The target was a DUF2917 domain-containing protein from Chloroflexota.

Target sequence: MNQPISVDCTIFSDGRVRVRRVRLGGSWRMVEQGRQWQNAAGQHVLVLLPGQQVTELLLSAQTLTWEIVPRLPSDPPIT

Starting nanobody, numbered sequentially along the chain: QVQLQESGGGLVQAGGSLRLSCTASGRTSGIYEMGWFRQAPGKEREFVATVIWSSGITDYADSVKGRFTISRDNAKNTVYLQMNSLKPEDTAVYYCAAYTLNPRNIYLLKLYWGQGTQVTVSS

Structure prediction before any mutation:
């Protein structure tokens, strides 16, 4: 369900992130960062894309790779 | 398709309290999350508080934890921000935000903003 994504970011010593760009459709896109939080799955961050669209990124604690997290009406909360 | 109407802003002395409200209308059945951001003059907009619509799970910026409480009333499509122990640093335009599901692309949420309501905390 989660999809891999390339992310240009800084990871600080406390585990917080600053995401600058994401790679979508073969191109890097600048993003605005929203809230971030950490849980057992890893470091989560919302990013704002053009057109007032938001996607959730996860730096997985299990794989140490970045993923896009989907949302369905029946999905449990992740925060 | 979602409209947000904020209310409750105003002028208050440091140490005082205010309660903000934001009511969603339109196509509200897809709301996943609602929350509050704020923007002071010359600064970037910053996250304040959020609530997941179905579960009621909340999260807060560190700068407001213990002083602000977000709550929701699903029947009224309304979120509230109770702001206690206000400081001059809390002075900002407060914006309601709503994130809605996109059934045609499960990796995207659509973000809607309110018009903002001014909160001014005098020392």
């Amino acid at each position: 369900m989660n999809q891999p994504i390339s992310v240009d970011c800084t990871i600080f010593s406390d585990g917080r992130v600053r995401v600058r760009r994401v790679r979508l459709g073969g191109s890097w896109r600048m993003v605005e960062q929203g809230r971030q939080w950490q849980n057992a799955a890893g470091q989560h961050v919302l990013v704002l894309l053009p057109g007032q669209q938001v996607t959730e990124l996860l730096l997985s604690a299990q794989t140490l790779t970045w993923e896009i997290v989907p949302r369905l009406p029946s999905d449990p909360p992740i925060t | 398709q979602v409209q947000l109407q904020e209310s409750g802003g105003g002028l208050v002395q440091a140490g005082g309290s205010l309660r903000l409200s934001c009511t969603a209308s339109g196509r509200t059945s897809g709301i996943y999350e609602m929350g509050w951001f704020r923007q002071a003059p010359g600064k970037e907009r910053e996250f304040v508080a959020t609530v997941i619509w179905s579960s009621g799970i909340t999260d807060y910026a560190d700068s407001v934890k213990g002083r602000f409480t977000i709550s929701r009333d699903n029947a009224k499509n309304t979120v509230y921000l109770q702001m206690n122990s206000l400081k001059p640093e809390d002075t900002a335009v407060y914006y309601c935000a709503a994130y809605t599901l996109n059934p045609r692309n499960i990796y995207l949420l659509k973000l809607y903003w309110g018009q903002g309501t001014q909160v001014t905390v005098s020392s």

All structures and outcomes here are a model's predictions, and none has been measured in an experiment.

## Trial 1: CDR1 and CDR3 together

The first edits to the binder were Tyr32 to Glu in CDR1, and Ile106 to Pro and Leu109 to Ile in CDR3. All three original residues touched target Arg71. Tyr32 also hydrogen-bonded to it, while Ile106 and Leu109 paired their backbones with target Arg71 and Val54, respectively.

For this binder, the combination was predicted to hinder binding severely, and no reliable pose emerged. Proline restricts the backbone and lacks an amide hydrogen, so it may have disrupted the pairing, but no edit was tested alone.

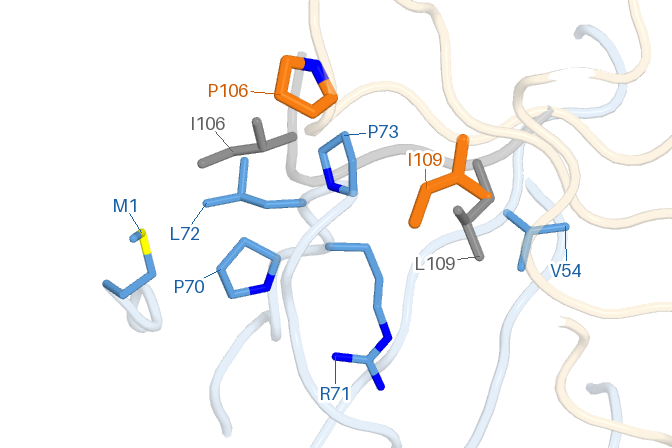
Leu109 to Ile and Ile106 to Pro, overlaid on the earlier pose near target Val54, Pro70 and Arg71, with old side chains gray, new ones orange and target residues blue. In every panel, a dashed line is a polar contact in that particular model; the text follows the consensus of the predictions, so the two can differ.

## Trial 2: Aromatics in CDR2 and CDR3

The binder took Ile57 to Tyr, Tyr99 to Phe and Leu101 to Phe. Ile57 had rested on target Pro77, Tyr99 on target Leu46 and Val54, and Leu101 along target Arg71, Leu72 and Pro73.

Predicted affinity diminished sharply versus the running best, still the starting design. With no dependable placement of the binder, there were no contacts to show which edit was responsible.

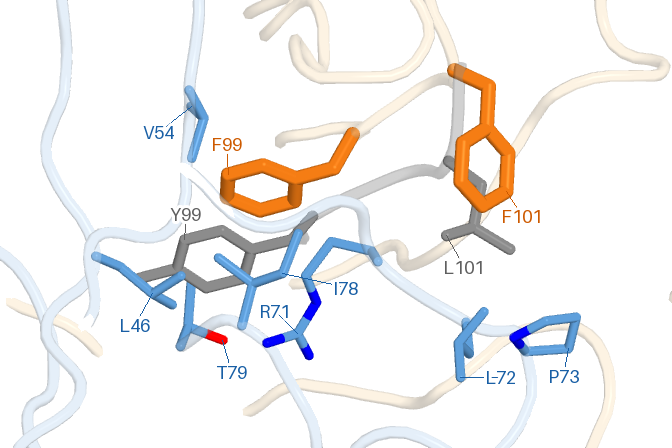
Leu101 to Phe and Tyr99 to Phe, with target Leu46, Val54 and Arg71 to Pro73.

## Trial 3: Positions 30 and 55

Next came binder Gly30 to Ser in CDR1 and Ser55 to Arg in CDR2. Gly30 had no lasting contact with the target, and Ser55 only grazed target Pro77.

I'd call this pair neutral for predicted binding. Ser30 stayed uninvolved, Arg55 brushed target Asp75, and binder Tyr107 picked up target Val69. Both edited sites seemed too peripheral to matter much, and neither edit was kept.

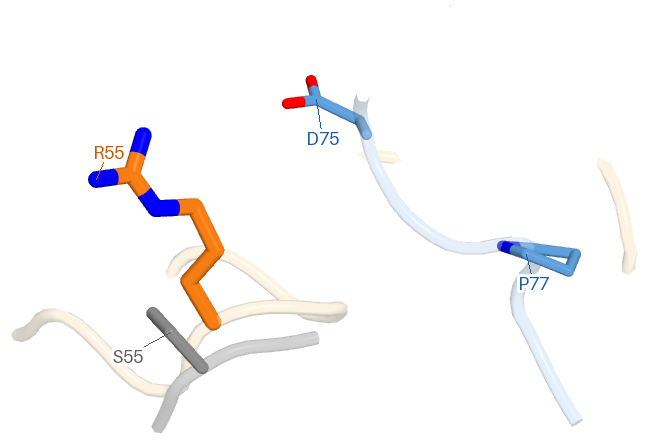
Ser55 to Arg beside target Asp75 and Pro77.

## Trial 4: Positions 55 and 104

Binder Ser55 to Arg returned, now with Arg104 to Glu in CDR3. Ser55 had skimmed target Pro77, while Arg104 had no regular partner.

In this model, the edits appeared to leave the binder no better or worse at binding. Arg55 lay against target Pro77, and binder Leu101 lost target Pro73. Glu104 remained uninvolved, which probably explained why reversing its charge was tolerated.

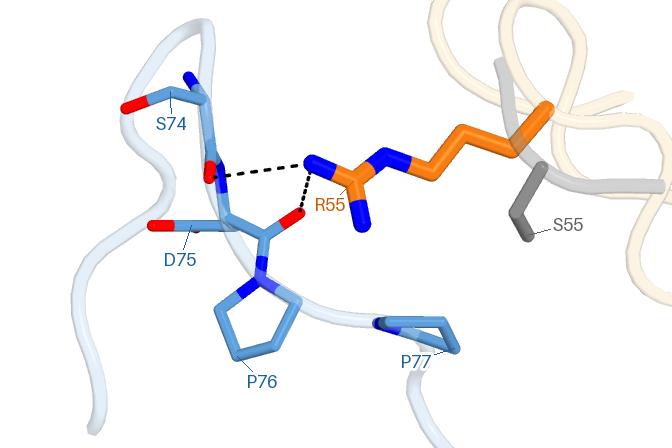
Ser55 to Arg alongside target Ser74 to Pro77.

## Trial 5: The hydroxyl at position 99

Binder Tyr99 to Phe was tried alone, removing the hydroxyl from the ring that sat against target Leu46 and Val54.

In this variant, the modelled interaction was greatly weakened, with no trustworthy pose. In the starting sequence, this edit was therefore enough to account for the result of trial 2. The contacts did not explain why, since Tyr99 had shown no hydrogen bond to the target.

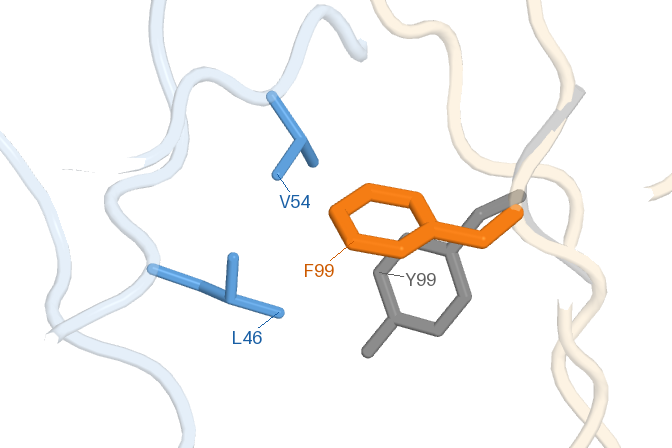
Tyr99 to Phe, superimposed on the earlier pose beside target Leu46 and Val54.

## Trial 6: Position 108

The edit was binder Leu108 to Tyr, in the part of CDR3 that paired with a target strand. The leucine had leaned on target Gln53.

The model expected binding to fall. The binder adopted a different pose, with Tyr108 against target Gln33. The larger ring may have fitted the original arrangement poorly.

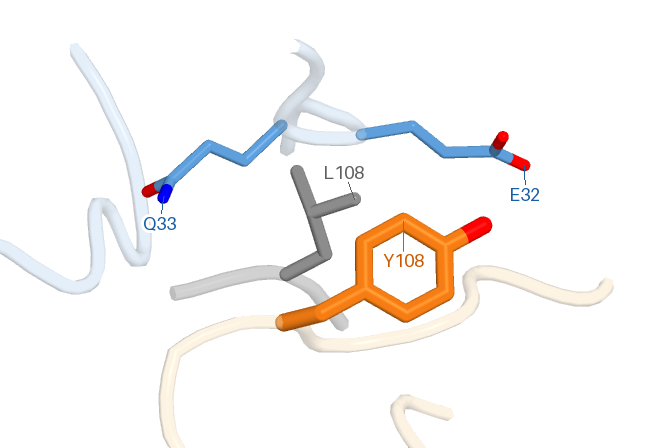
Leu108 to Tyr near target Glu32 and Gln33, with the old binder overlaid on the new pose.

## Trial 7: Phenylalanine at position 111

Binder Leu111 to Phe changed a CDR3 residue that nestled against target Leu48 and Val54 and formed a backbone hydrogen bond with target Gln52.

For this binder, the edit was predicted to hinder binding badly, and the model found no convincing complex. Hydrophobic character alone was apparently insufficient, perhaps because a flat ring could not fit where the branched leucine had.

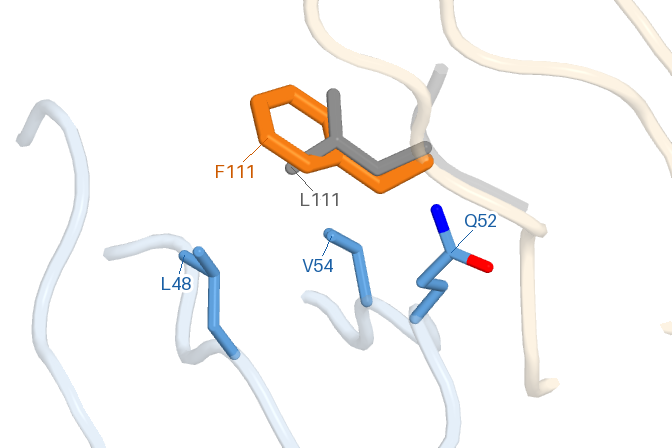
Leu111 to Phe among target Leu48, Gln52 and Val54.

## Trial 8: Position 32

Binder Tyr32 to Val removed the CDR1 ring that lay against target Arg71 and hydrogen-bonded to it.

Predicted affinity was retained from the running best. Val32 made only glancing contact with that arginine, suggesting that the ring and its hydrogen bond were dispensable. The starting design stayed in place.

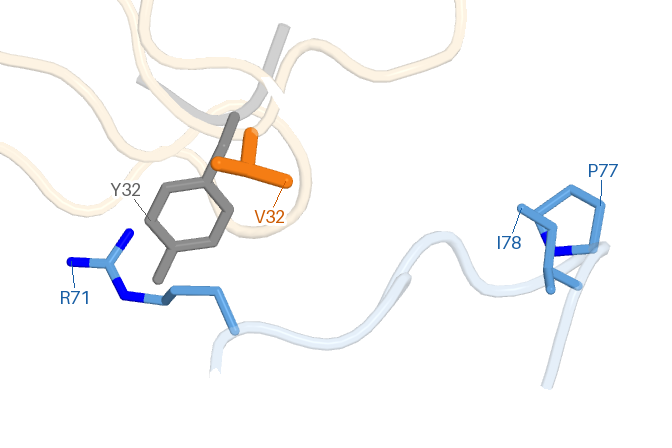
Tyr32 to Val near target Arg71, Pro77 and Ile78.

## Trial 9: Positions 52, 107 and 110

The binder edits were Ile52 to Asp, Tyr107 to Phe and Lys110 to Thr. Ile52, in CDR2, had brushed target Arg35. In CDR3, Tyr107 had hydrogen-bonded to target Gln3 and the Met1 backbone, and Lys110 had bonded to the target Gly51 backbone while resting on Gln52.

I'd call this set a loser for predicted binding. Phe107 still sat against target Gln3, Ile68 and Pro70 and kept its backbone bond to target Thr55, but the side-chain hydrogen bonds vanished. Thr110 scarcely reached target Gln52, and Asp52 found no partner. The lost polar contacts were a plausible cause, though the edits could not be separated.

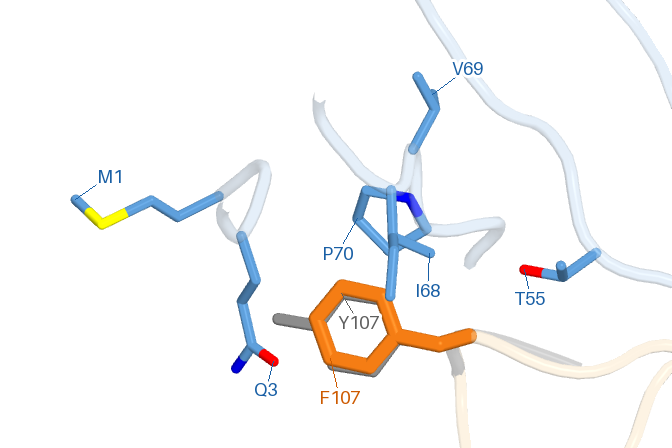
Tyr107 to Phe with target Met1, Gln3, Ile68 and Pro70.

## Trial 10: Positions 99 and 106

Binder Tyr99 to Phe was paired with Ile106 to Val. Tyr99 had covered target Leu46 and Val54, while Ile106 had touched target Pro70 and Leu72 and paired its backbone with target Arg71.

In this model, the pair appeared to leave the binder far worse at binding, with no settled pose. Phe99 alone had done the same, so little could be learned about the smaller valine.

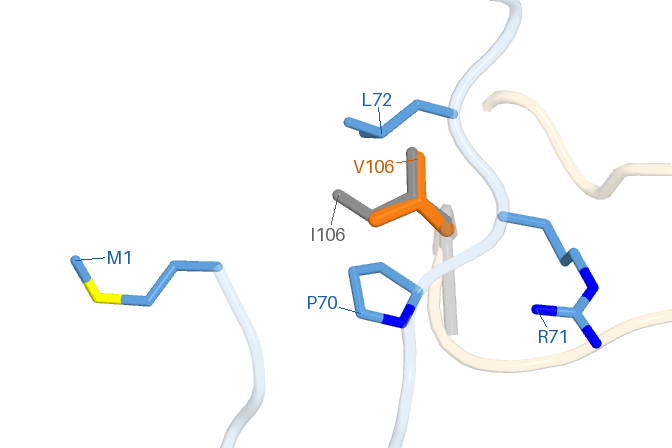
Ile106 to Val near target Pro70, Arg71 and Leu72.

## Trial 11: Histidine at position 111

Binder Leu111 to His put a polar ring in place of the leucine that rested on target Leu48 and Val54.

In the His111 variant, the predicted interaction was drastically weakened, and the binder could not be placed reliably. Both a polar and a nonpolar ring had now fared poorly here, suggesting that this hydrophobic patch favored leucine's shape.

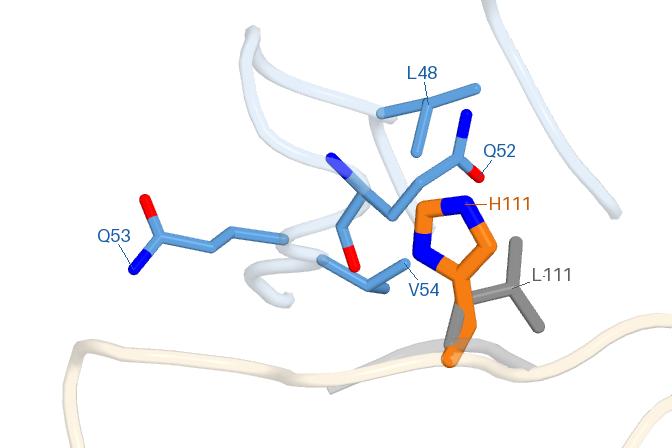
Leu111 to His, overlaid on the earlier pose by target Leu48, Gln52 and Val54.

## Trial 12: CDR1 and CDR2 together

The binder took Tyr32 to Gln, Ser55 to Leu and Ile57 to His. Tyr32 had engaged target Arg71, while Ile57 had rested on target Pro77 and Ser55 had just reached it.

The model expected binding to fall. Gln32 and Leu55 made no lasting contacts, and His57 met target Thr79 instead. Binder Phe47 gained target Gly34, but binder Leu101 lost target Arg71 and Tyr107 lost its hydrogen bond to target Gln3. Since Tyr32 had proved replaceable, losing the isoleucine's hold on the proline was one possible cause.

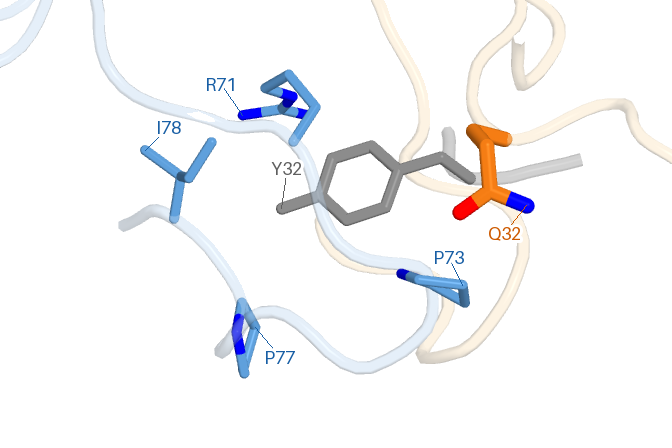
Tyr32 to Gln near target Arg71, Pro73 and Pro77.

## Trial 13: Arginines at 55 and 101

Binder Ser55 to Arg was combined with Leu101 to Arg. The serine had been at the fringe of target Pro77, and the leucine had lain along target Arg71 to Pro73.

For this binder, the pair was predicted to help binding, and it became the running best. Arg55 formed a salt bridge with target Asp75, while Arg101 had no steady partner. Binder Tyr107 gained target Val69 and Leu111 gained side-chain packing on target Gln52, although binder Tyr99 lost target Leu46 and Ile106 lost target Leu72.

Arg55 had appeared in two neutral variants, so Arg101 or the combination may have mattered, perhaps by letting CDR3 settle differently.

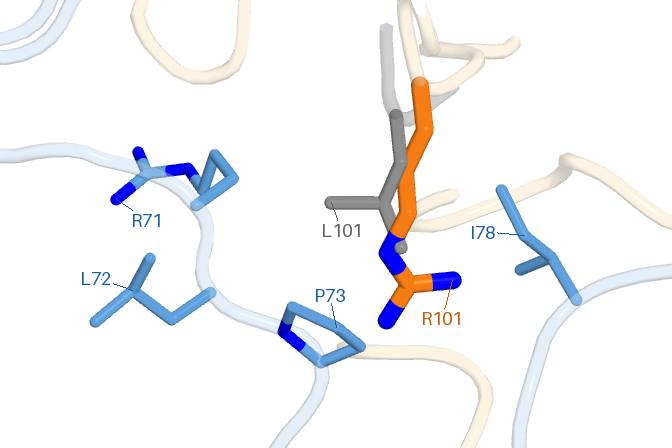
Leu101 to Arg beside target Arg71, Leu72 and Pro73.

## Trial 14: Position 54

With both arginines carried forward, the next edit was binder Ser54 to Asn in CDR2. The serine had touched and hydrogen-bonded to target Asp75.

Predicted affinity improved over the running best, and Asn54 was kept. It lost the hydrogen bond and only brushed target Asp75, Pro76 and Pro77, so the contacts did not explain the gain. Asparagine often suits tight turns and may have favored a useful loop shape.

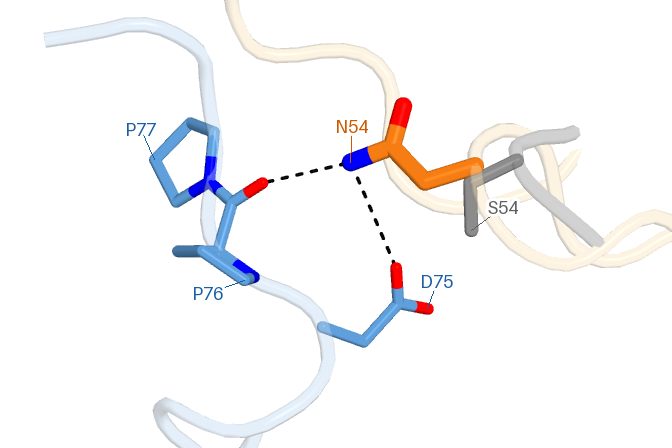
Ser54 to Asn next to target Asp75, Pro76 and Pro77.

## Trial 15: All three CDRs

The binder edits were Tyr32 to Glu, Asp59 to Phe and Tyr99 to Phe. In the running best, Tyr32 rested on target Arg71, Asp59 formed a salt bridge with target Arg35, and Tyr99 touched target Val54.

I'd call this trio a winner for predicted binding, and all three were carried forward. Phe59 lay against target Arg35 and Trp37, Phe99 reached target Leu46 as well as Val54, and Glu32 only grazed target Arg71. Binder Glu33 gained packing on target Arg35, and framework Phe37 on target Gly34 and Leu48. Binder Thr50 lost target Arg35, and binder Lys110 and Trp113 lost hydrogen bonds to the target.

An aromatic ring can pack against both arginine and tryptophan, so Phe59 may have repaid the lost salt bridge, though it was never isolated. Phe99, so damaging in the starting sequence, evidently depended on the residues around it.

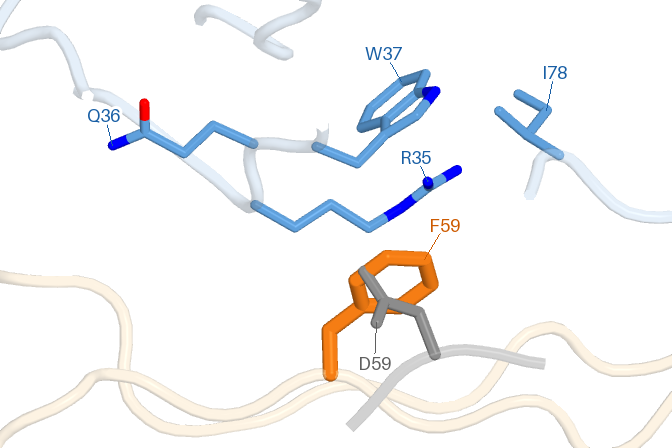
Asp59 to Phe with target Arg35 and Trp37.

## Trial 16: Glycine at position 55

Binder Arg55 to Gly removed a side chain that by then rested on target Pro77.

In this model, the edit appeared to leave the binder no better or worse at binding. Gly55 made no lasting contact, suggesting that the arginine contributed little in this design. The running best kept Arg55.

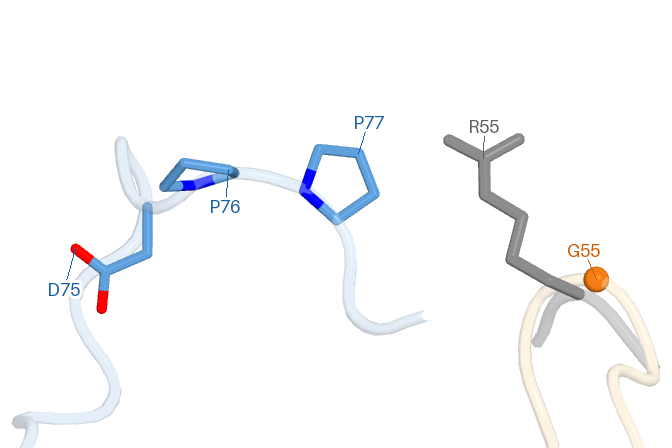
Arg55 to Gly near target Asp75, Pro76 and Pro77.

## Trial 17: Positions 52 and 55

Binder Ile52 to Phe and Arg55 to Trp enlarged two CDR2 residues that had lain against target Arg35 and Pro77, respectively.

In this variant, the modelled interaction was weakened. Phe52 added target Pro77 and Trp55 added target Pro76, but binder Phe99 lost target Leu46. The extra bulk may have nudged the binder off the hydrophobic strand surface.

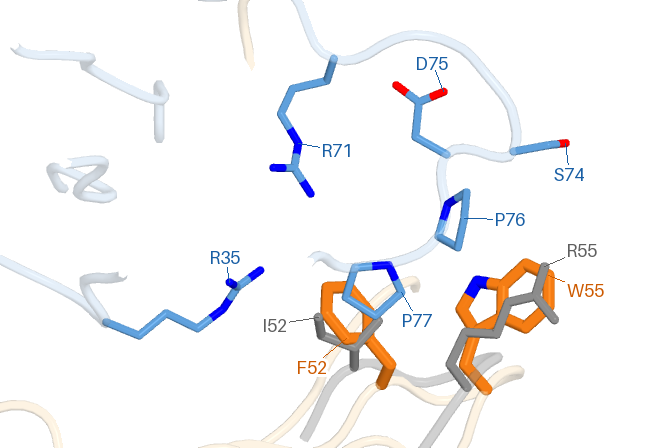
Arg55 to Trp and Ile52 to Phe, with target Arg35, Pro76 and Pro77.

## What the target wants from a binder

The best design came from trial 15 and carried Glu32, Asn54, Arg55, Phe59, Phe99 and Arg101. It was predicted to bind far better than the start, with a confidently modelled interface.

Final sequence: QVQLQESGGGLVQAGGSLRLSCTASGRTSGIEEMGWFRQAPGKEREFVATVIWNRGITFYADSVKGRFTISRDNAKNTVYLQMNSLKPEDTAVYYCAAFTRNPRNIYLLKLYWGQGTQVTVSS

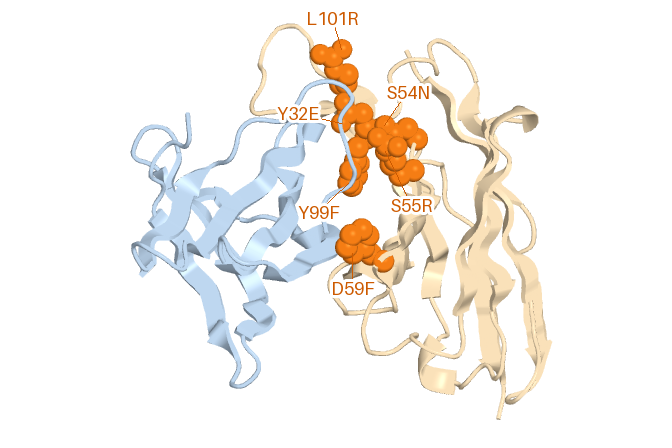
The final complex, with the target pale blue, the binder pale orange and side chains that differ from the start as orange spheres.

The predictions favored a CDR3 whose residues 106, 107, 109 and 111 formed backbone hydrogen bonds with target Arg71, Thr55, Val54 and Gln52, respectively. They favored keeping Ile106 and Leu108 along this stretch, and Leu109 and Leu111 on the hydrophobic surface around target Val54. Binder Tyr107 supplied a ring for target Ile68 to Pro70 and a hydroxyl for the Met1 backbone.

Around target Arg35, the preferred design combined a negative charge from binder Glu33 with packing from Phe47, Ile52 and Phe59, while binder Ile57 held target Pro77. Framework Glu44, Arg45 and Asp62 formed salt bridges with target Arg18, Glu32 and Arg16, respectively, although these were never varied. Asparagine was preferred to serine at binder position 54, while positions 32 and 55 tolerated small side chains.

The predictions argued against rings at binder positions 108 and 111, and against enlarging 52 and 55 together. Position 99 called for particular care, because phenylalanine there was favored only in the company of other edits.